Target, Nocturnin from Bdelloidea: MIIFFSIVLILQKPFANIRSNQAKAIVQYLSEHYSTRAHIIISGDFNGETDEPFYDVIRKAGFSSAYRKVLNDKEPLFTTWKFREHNGIEEEQCRTIDYIFYKPEGFVPIAILKLPSKEDIGSNGLPSNEYPSDHLALETIFNINP

Starting design, a 74-residue minibinder: MKPKKGQVRVLTIGNSPVSLAEVVSEEALETARFLLSLLEDGEERSIPVGENKYLVVYRTKDGNGLIFLEEVLN

This is the structural model for those sequences.
Amino acid sequence: MIIFFSIVLILQKPFANIRSNQAKAIVQYLSEHYSTRAHIIISGDFNGETDEPFYDVIRKAGFSSAYRKVLNDKEPLFTTWKFREHNGIEEEQCRTIDYIFYKPEGFVPIAILKLPSKEDIGSNGLPSNEYPSDHLALETIFNINP
Amino acid sequence: MKPKKGQVRVLTIGNSPVSLAEVVSEEALETARFLLSLLEDGEERSIPVGENKYLVVYRTKDGNGLIFLEEVLN
């Protein structure tokens, strides 16, 4: 049994059409190199929220979300929370842009890392003393289907 | 969390201390960017960057360029 694990690190541009094309490229690459029954996970920073076309591209390719499966069909409330200065103005950015997608034919998510609330993190956002990245870590344990 | 036999653990931390540069060498990233600049539509190249790990350079038939990390587990 071949288990394919891929970390996606390149969906970093702010433009939704570029992210959609990158998601299509990932799906096309996987279809050219692996069967439709392959055990595949796609995870990482997609730099876009669930309302963007890239999300539908991934889901329509037959991928499920680990956090949605465990959390009653909801992604994390946020995976980044930071304050950025632009032209002397502080701007809050609190977004869901990190995901763990999987082929449900090959995997069953059985545990996820519980994510902190804004109260747990504190009003200064990320990074903080207990959360040293400006992104929250996502973690899933999967059972592997034969 | 520790996976048991027949399980896999997936951890991802998005990028403000994690980047491709933190997973692969700067030389490999520079090579990948150079190869991407040379790829024609529909072409690909892979650079080994560790055990079962490949830095993939891919250009779609529509001309969209992509660099990503692929890990193949047995």
């Amino acid at each position: 049994m071949i288990i394919f694990f891929s970390i996606v690190l390149i969906l970093q541009k702010p433009f939704a059409n570029i992210r959609s094309n990158q998601a299509k490229a990932i799906v096309q690459y996987l279809s050219e190199h692996y069967s439709t029954r392959a055990h595949i996970i796609i995870s990482g920073d997609f730099n876009g929220e669930t309302d963007e076309p890239f999300y539908d591209v991934i889901r329509k390719a037959g991928f499920s979300s680990a956090y949605r499966k465990v959390l009653n069909d909801k992604e994390p409330l946020f995976t980044t929370w930071k304050f950025r200065e632009h032209n002397g103005i502080e701007e809050e950015q609190c977004r869901t842009i990190d995901y763990i997608f999987y082929k449900p034919e090959g995997f069953v998510p059985i545990a996820i890392l519980k994510l902190p609330s804004k109260e747990d993190i504190g009003s200064n956002g990320l990074p903080s003393n207990e959360y040293p990245s400006d992104h929250l870590a996502l973690e899933t344990i999967f059972n592997i289907n034969p | 969390m520790k996976p048991k036999k027949g399980q896999v653990r997936v951890l991802t931390i998005g990028n403000s201390p994690v980047s491709l540069a933190e997973v692969v060498s700067e030389e490999a990233l520079e090579t990948a960017r150079f190869l991407l600049s040379l790829l024609e539509d529909g072409e690909e190249r892979s650079i080994p960057v560790g055990e079962n790990k490949y830095l993939v350079v891919y250009r779609t038939k529509d001309g969209n360029g992509l660099i990503f990390l692929e890990e193949v587990l047995n």

The site has three parts. The binder's first strand pairs with the target backbone from L138 to I144, near the hydrophobic target residues I41, I100 and F107. Its fourth strand runs along the target's N-terminal segment, around I3 to I7. Its sheet also lies against the target helix from N21 to H33, centered on A25 and Y29. All structures and binding changes here are a computational model's predictions, and none has been observed experimentally. Each design is compared with the parent, meaning the best design up to that point.

The first replacement, N64->I, comes out behind in the prediction. The binder's N64, on the fourth strand, rests against target N21. With isoleucine there the model cannot place the binder reliably, so there are no new contacts to interpret. The starting design remains the parent.

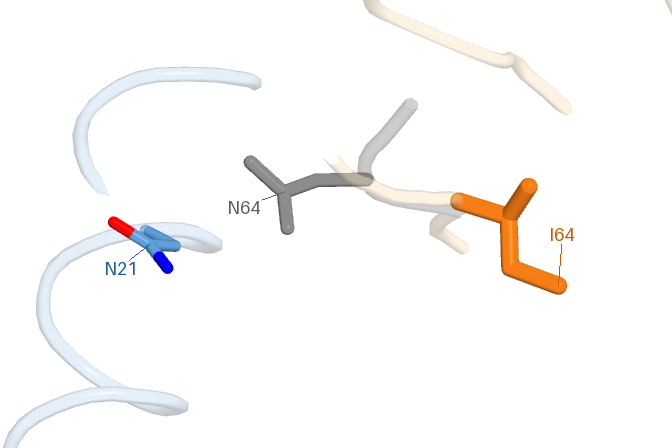
N64->I near target N21, with the variant laid onto the earlier pose, the old side chain gray, the new one orange and target residues blue. Here and below, any dashes link polar atoms that lie close in one sampled model; the text follows the consensus of the predictions, so the two can differ.

With E70->M, predicted affinity decreases. The binder's E70 hydrogen-bonds to target Y29 and Y34, whereas methionine only grazes those rings and target F5. It appears to give up the polar contacts without gaining much packing, and it is not kept.

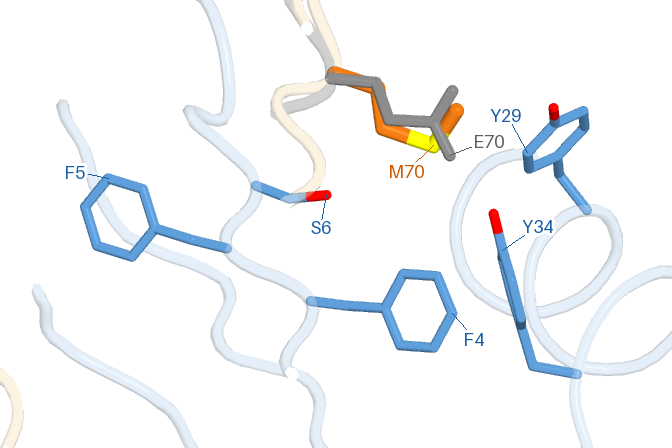
E70->M with target F5, Y29 and Y34.

D41->P + N64->I + E70->M is predicted to bind far better. The binder's I64 sits against target N21, and its M70 now packs on target I7 and Y29, which suits a flexible nonpolar chain. Binder E44 also no longer lies close to the like charge of target E32. Position 41 is in a loop with no lasting target contact before or after, though proline may stiffen that loop. Two of these replacements lose individually and the proline is not tried alone, so the gain belongs to the combination, which becomes the parent.

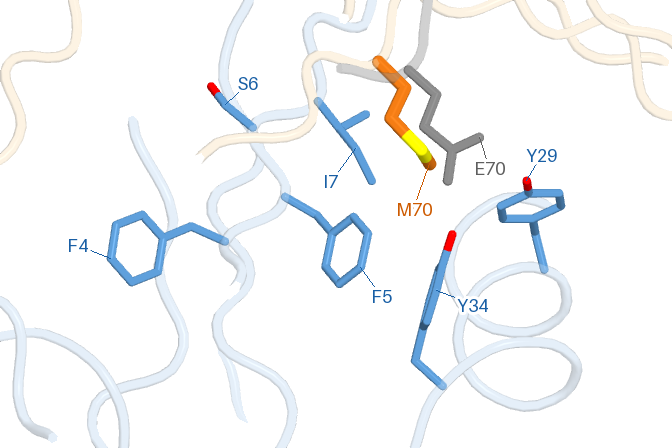
E70->M with target I7, Y29 and Y34.

I13->V is inferior by the score. Neither side chain makes steady contact with the target from this loop. Elsewhere, binder L20 and L66 lose their packing on target I10 and L9, so any effect is probably indirect. The parent keeps I13.

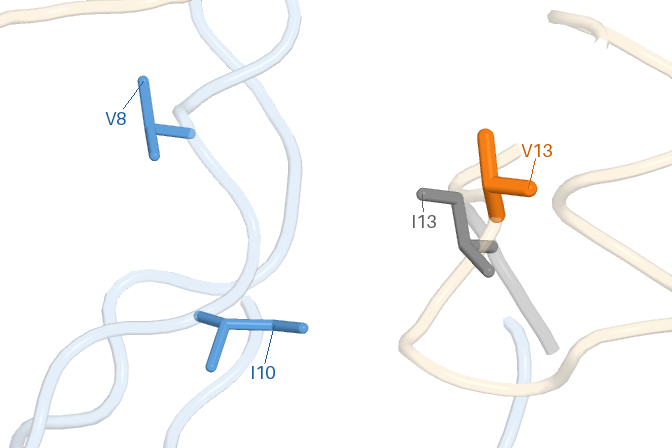
I13->V with target V8 and I10.

For G6->L + Q7->F + F68->W + E71->L, predicted affinity falls sharply. In the parent, G6 and E71 make backbone hydrogen bonds to target I144 and S6, Q7 hydrogen-bonds to target N143, and F68 lies among target I7, I26 and Y29. The variant has no dependable pose. Crowding by tryptophan or loss of the glutamine's bond could contribute, but the causes cannot be separated, and the set is dropped.

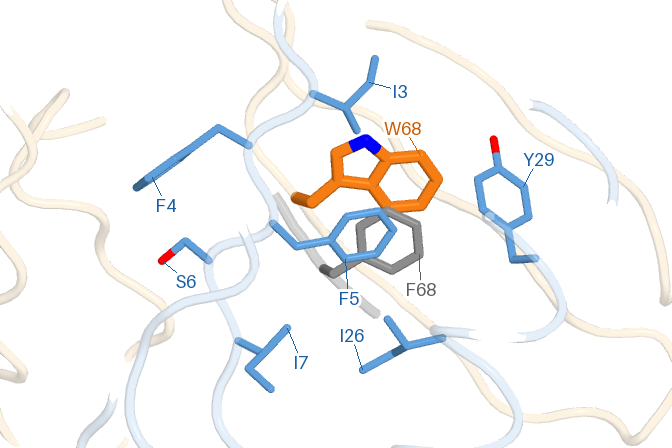
F68->W with target I7, I26 and Y29.

R9->S + I13->Y + L20->Y + E44->V is predicted to bind worse. Serine still hydrogen-bonds to target E139 but lacks the arginine's salt bridge and its packing on target I141. Valine touches target Y29 while giving up the hydrogen bond to target H33, and both new tyrosines make only glancing contact. The lost polar interactions are a plausible cost, and the parent stands.

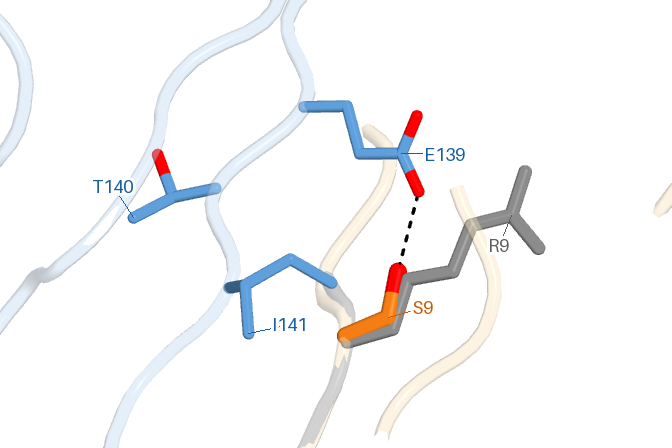
R9->S with target E139, T140 and I141.

V8->L + R9->Q + E44->K + V56->L comes out far behind in the prediction. The parent's V8 fits against target F107, F142 and I144, and its V56 against target Y29. Both grow larger here, while R9 loses the charge that pairs with target E139 and position 44 reverses charge beside target H33. No trustworthy pose emerges to show which matters most, and none is retained.

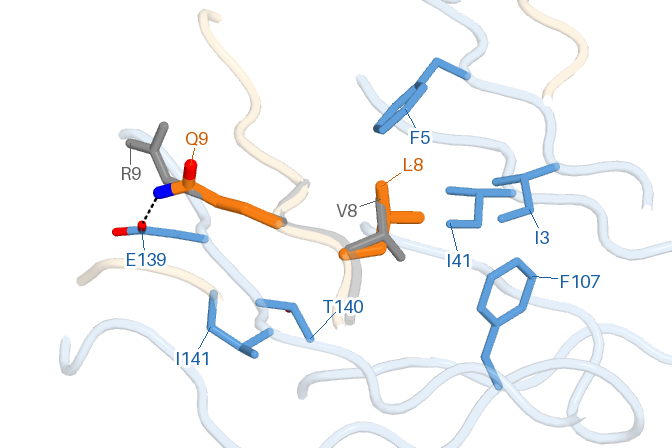
V8->L + R9->Q with target F107, E139 and I141.

With V18->E + E44->D + T60->S + L69->I, predicted affinity increases. The shorter D44 keeps the hydrogen bond to target H33 and packs on target Y29, while S60 stays against target A25. Nearby, binder Y58 and the backbone of binder K61 gain hydrogen bonds to target Q28, suggesting a closer fit to the helix. At position 69 the backbone partner changes from target V8 to S6, and position 18 still has no steady contact. All four pass into the new parent.

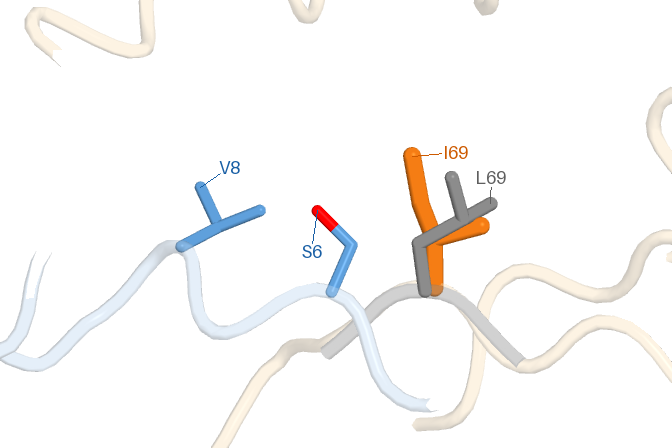
L69->I with target S6 and V8.

The reversal S60->T is predicted to bind worse. Threonine still touches target A25, but binder Y58 and K61 lose their hydrogen bonds to target Q28, and binder I64 leaves target Q22. The extra methyl group probably holds the sheet off the helix. Serine stays, and this isolated change supports its part in the preceding gain.

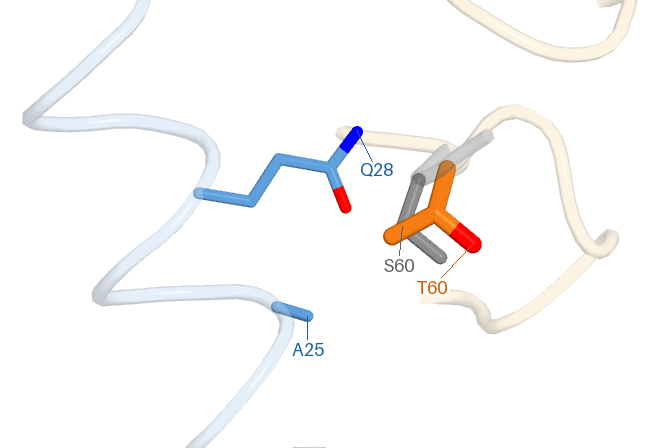
S60->T with target A25 and Q28.

I64->V leaves predicted affinity about the same. Valine covers target N21, Q22 and A25 just as isoleucine does, so the additional carbon seems dispensable. The parent retains I64.

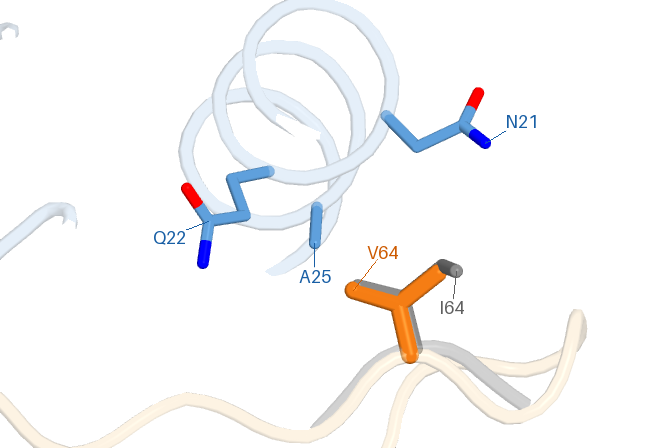
I64->V with target N21, Q22 and A25.

I64->N + I69->Q + M70->Q is far inferior by the score. Asparagine merely brushes target N21, where isoleucine spans a turn of the helix, and binder Y58 loses its bond to target Q28. Q69 keeps the backbone bond to target S6, and Q70 hydrogen-bonds to target Y34 and packs on target I3 and F5. Those contacts apparently do not offset making three nonpolar positions polar, and the set is discarded.

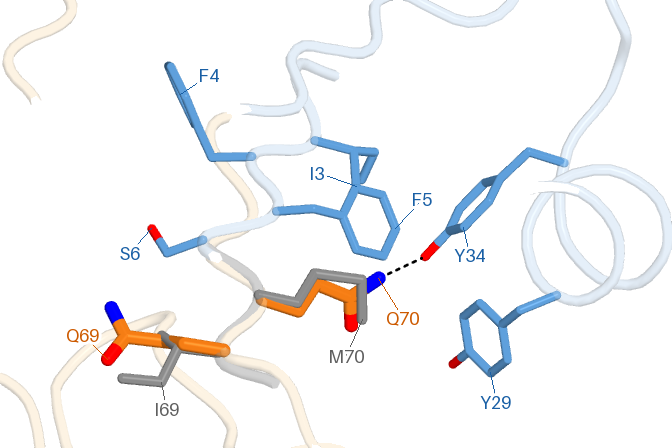
I69->Q + M70->Q with target F5, S6 and Y34.

Predicted affinity falls with G14->L + L20->F + I64->F + I69->N. F64 reaches target I18 but no longer covers target A25, and N69 loses the backbone bond to target S6, possibly because asparagine favors a strand less than isoleucine does. L14 only skims target A137, and F20 finds no stable partner. The parent is unchanged.

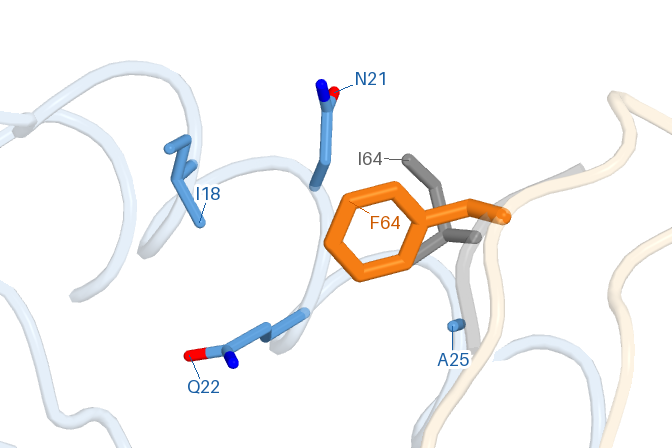
I64->F with target I18, N21, Q22 and A25.

E71->Y comes out level in the prediction. The glutamate hardly meets target I3 and F4, while tyrosine packs on target S6 and V8 and makes a backbone bond to S6. The contacts do not explain why this fuller fit brings no gain, and E71 stays.

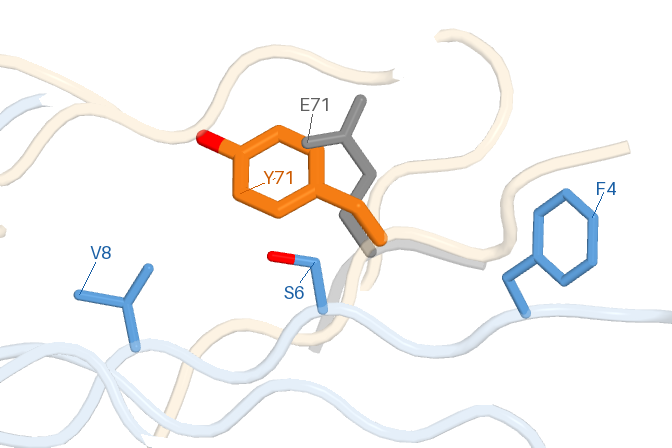
E71->Y with target F4, S6 and V8.

I13->F + Y58->Q + I64->N + M70->Q is predicted to bind far worse. Q58 still lies on target A25 and Y29 and bonds to the A25 backbone, but loses the tyrosine's hydrogen bonds to target Q28 and E32. N64 and F13 make only faint contact, and binder S60 and K61 let go of the helix. Although Q70 bonds to target Y29 and Y34, the weaker hold on the helix probably dominates. Nothing is carried forward.

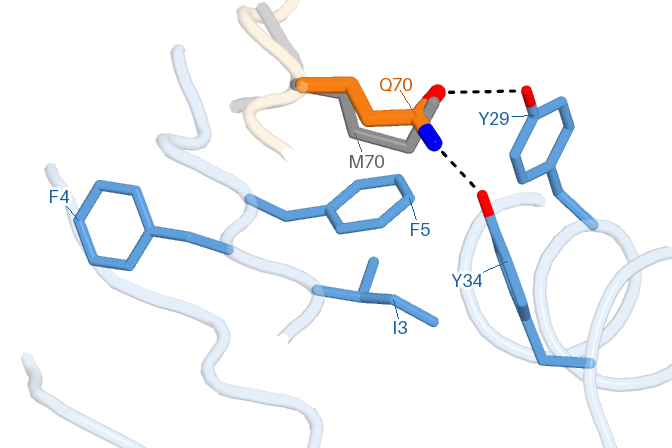
M70->Q with target F5, Y29 and Y34.

For L11->F + K61->L + L66->V, predicted affinity is essentially unchanged. F11 adds target A137 to its contact with target E139. L61 keeps the backbone bond to target Q28 but loses the salt bridge to target E32, and V66 no longer reaches target I26. Gains and losses may cancel, or each may be minor. The parent stands.

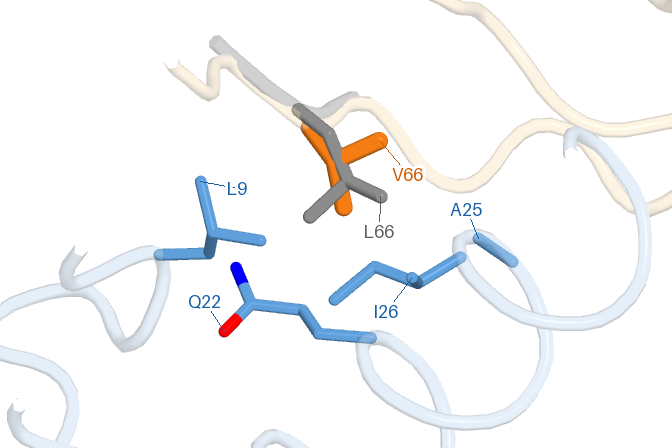
L66->V with target Q22, A25 and I26.

With S60->V, predicted affinity decreases steeply. Valine touches target A25, but binder Y58 loses its hydrogen bonds to both target Q28 and E32, and binder K61 loses its backbone bond to Q28. Like threonine, valine branches close to the backbone, which suggests that room is limited here. It also lacks a hydroxyl, perhaps explaining the larger drop. Serine is kept.

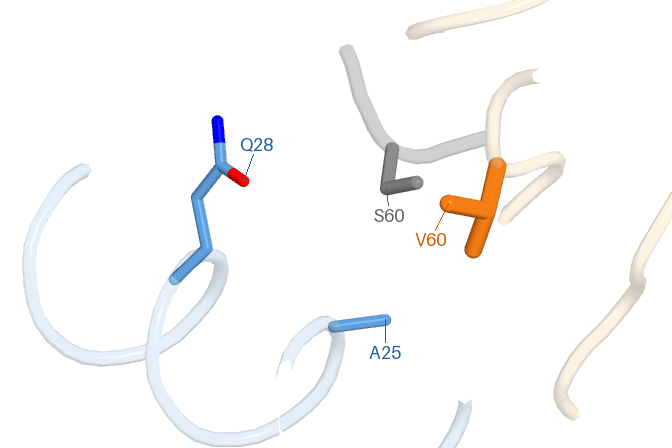
S60->V with target A25 and Q28.

D44->E + S60->T + I69->L + M70->E, restoring four starting residues, comes out far behind in the prediction. The binder shifts: position 44 loses its bond to target H33, position 69 its backbone bond to target S6, and binder Y58 its contacts with target Q28, Y29 and E32. T60 and E70 are left with marginal contact. Threonine is already known to cost something here, but the others' shares are unresolved, and the parent is retained.

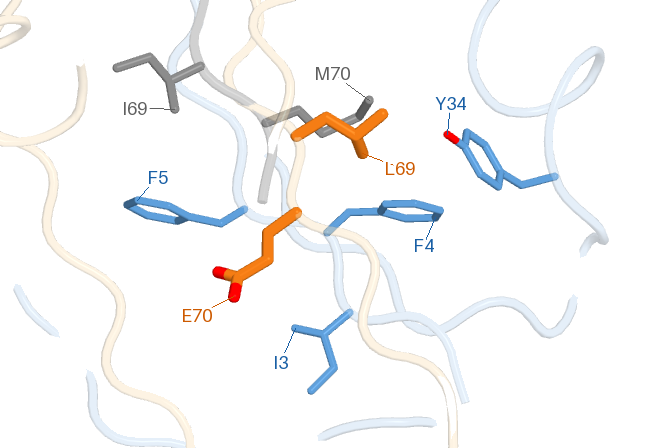
M70->E + I69->L with target F4, F5 and Y34, the old binder laid onto the new pose.

Predicted affinity rises with L11->S. Both side chains lie against target E139, and a small hydroxyl may suit that charged neighbor better than leucine. Elsewhere, binder E18 gains a salt bridge to target K13, and binder L20 and F68 regain packing on target I10 and I26, although binder I64 leaves target Q22. The benefit may therefore be partly indirect. This design becomes the parent.

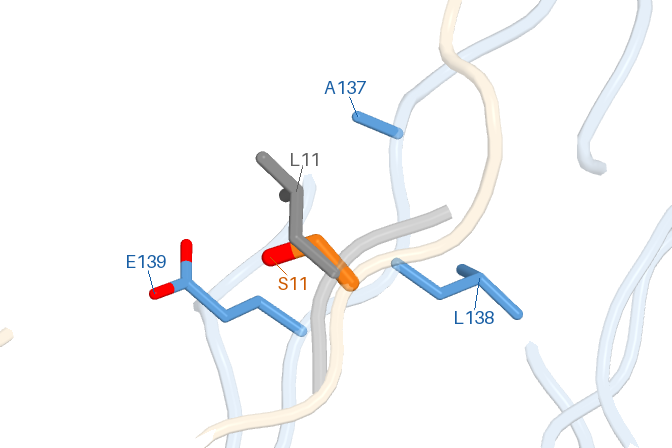
L11->S with target A137, L138 and E139.

G6->K is inferior by the score. Lysine preserves the backbone bond to target I144 and adds packing on it, but binder Q7 loses contact with target F142 and the bridge from binder E18 to target K13 disappears. Glycine may allow a backbone shape that seats the first strand better, and it is kept.

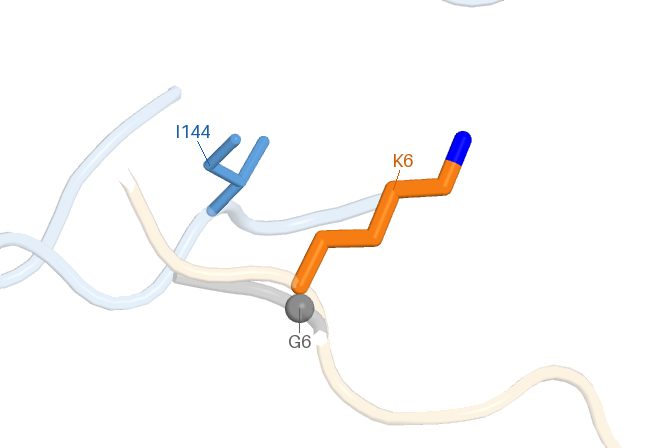
G6->K with target I144.

The best design overall carries L11->S + V18->E + D41->P + E44->D + T60->S + N64->I + L69->I + E70->M, and is predicted to bind far better than the start.

Final design: MKPKKGQVRVSTIGNSPESLAEVVSEEALETARFLLSLLEPGEDRSIPVGENKYLVVYRSKDGIGLIFIMEVLN

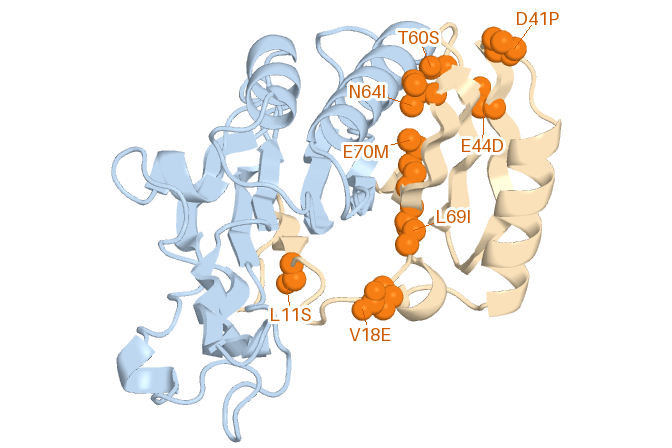
The final complex, with the target pale blue, the binder pale orange and side chains that differ from the start as orange spheres.

The predictions favor a binder that pairs with both target strands while sitting close to the helix. Along target L138 to I144, they favor glycine at binder position 6 and a small polar residue at 11. The binder's V8 and V10 supply hydrophobic packing, Q7 bonds to target N143, and R9 pairs with target E139, though none of these is varied alone.

On the helix, the clearest preference is serine at binder position 60, facing target A25, where threonine and valine both disrupt neighboring bonds to target Q28. Around it, the favored arrangement has binder Y58 bonding to target Q28 and E32, binder D44 bonding to target H33, and isoleucine or valine at 64. Binder F68, I69 and M70 line the target's N-terminal strand. The nonpolar residues at 64 and 70 depend on context, since each loses when placed alone in the starting design.

The predictions argue against branching at 60, shortening I13 to valine, and combinations that remove the charge at 9 or return 64 and 70 to polar residues. Extra contact alone, as with tyrosine at 71 or lysine at 6, brings no predicted gain.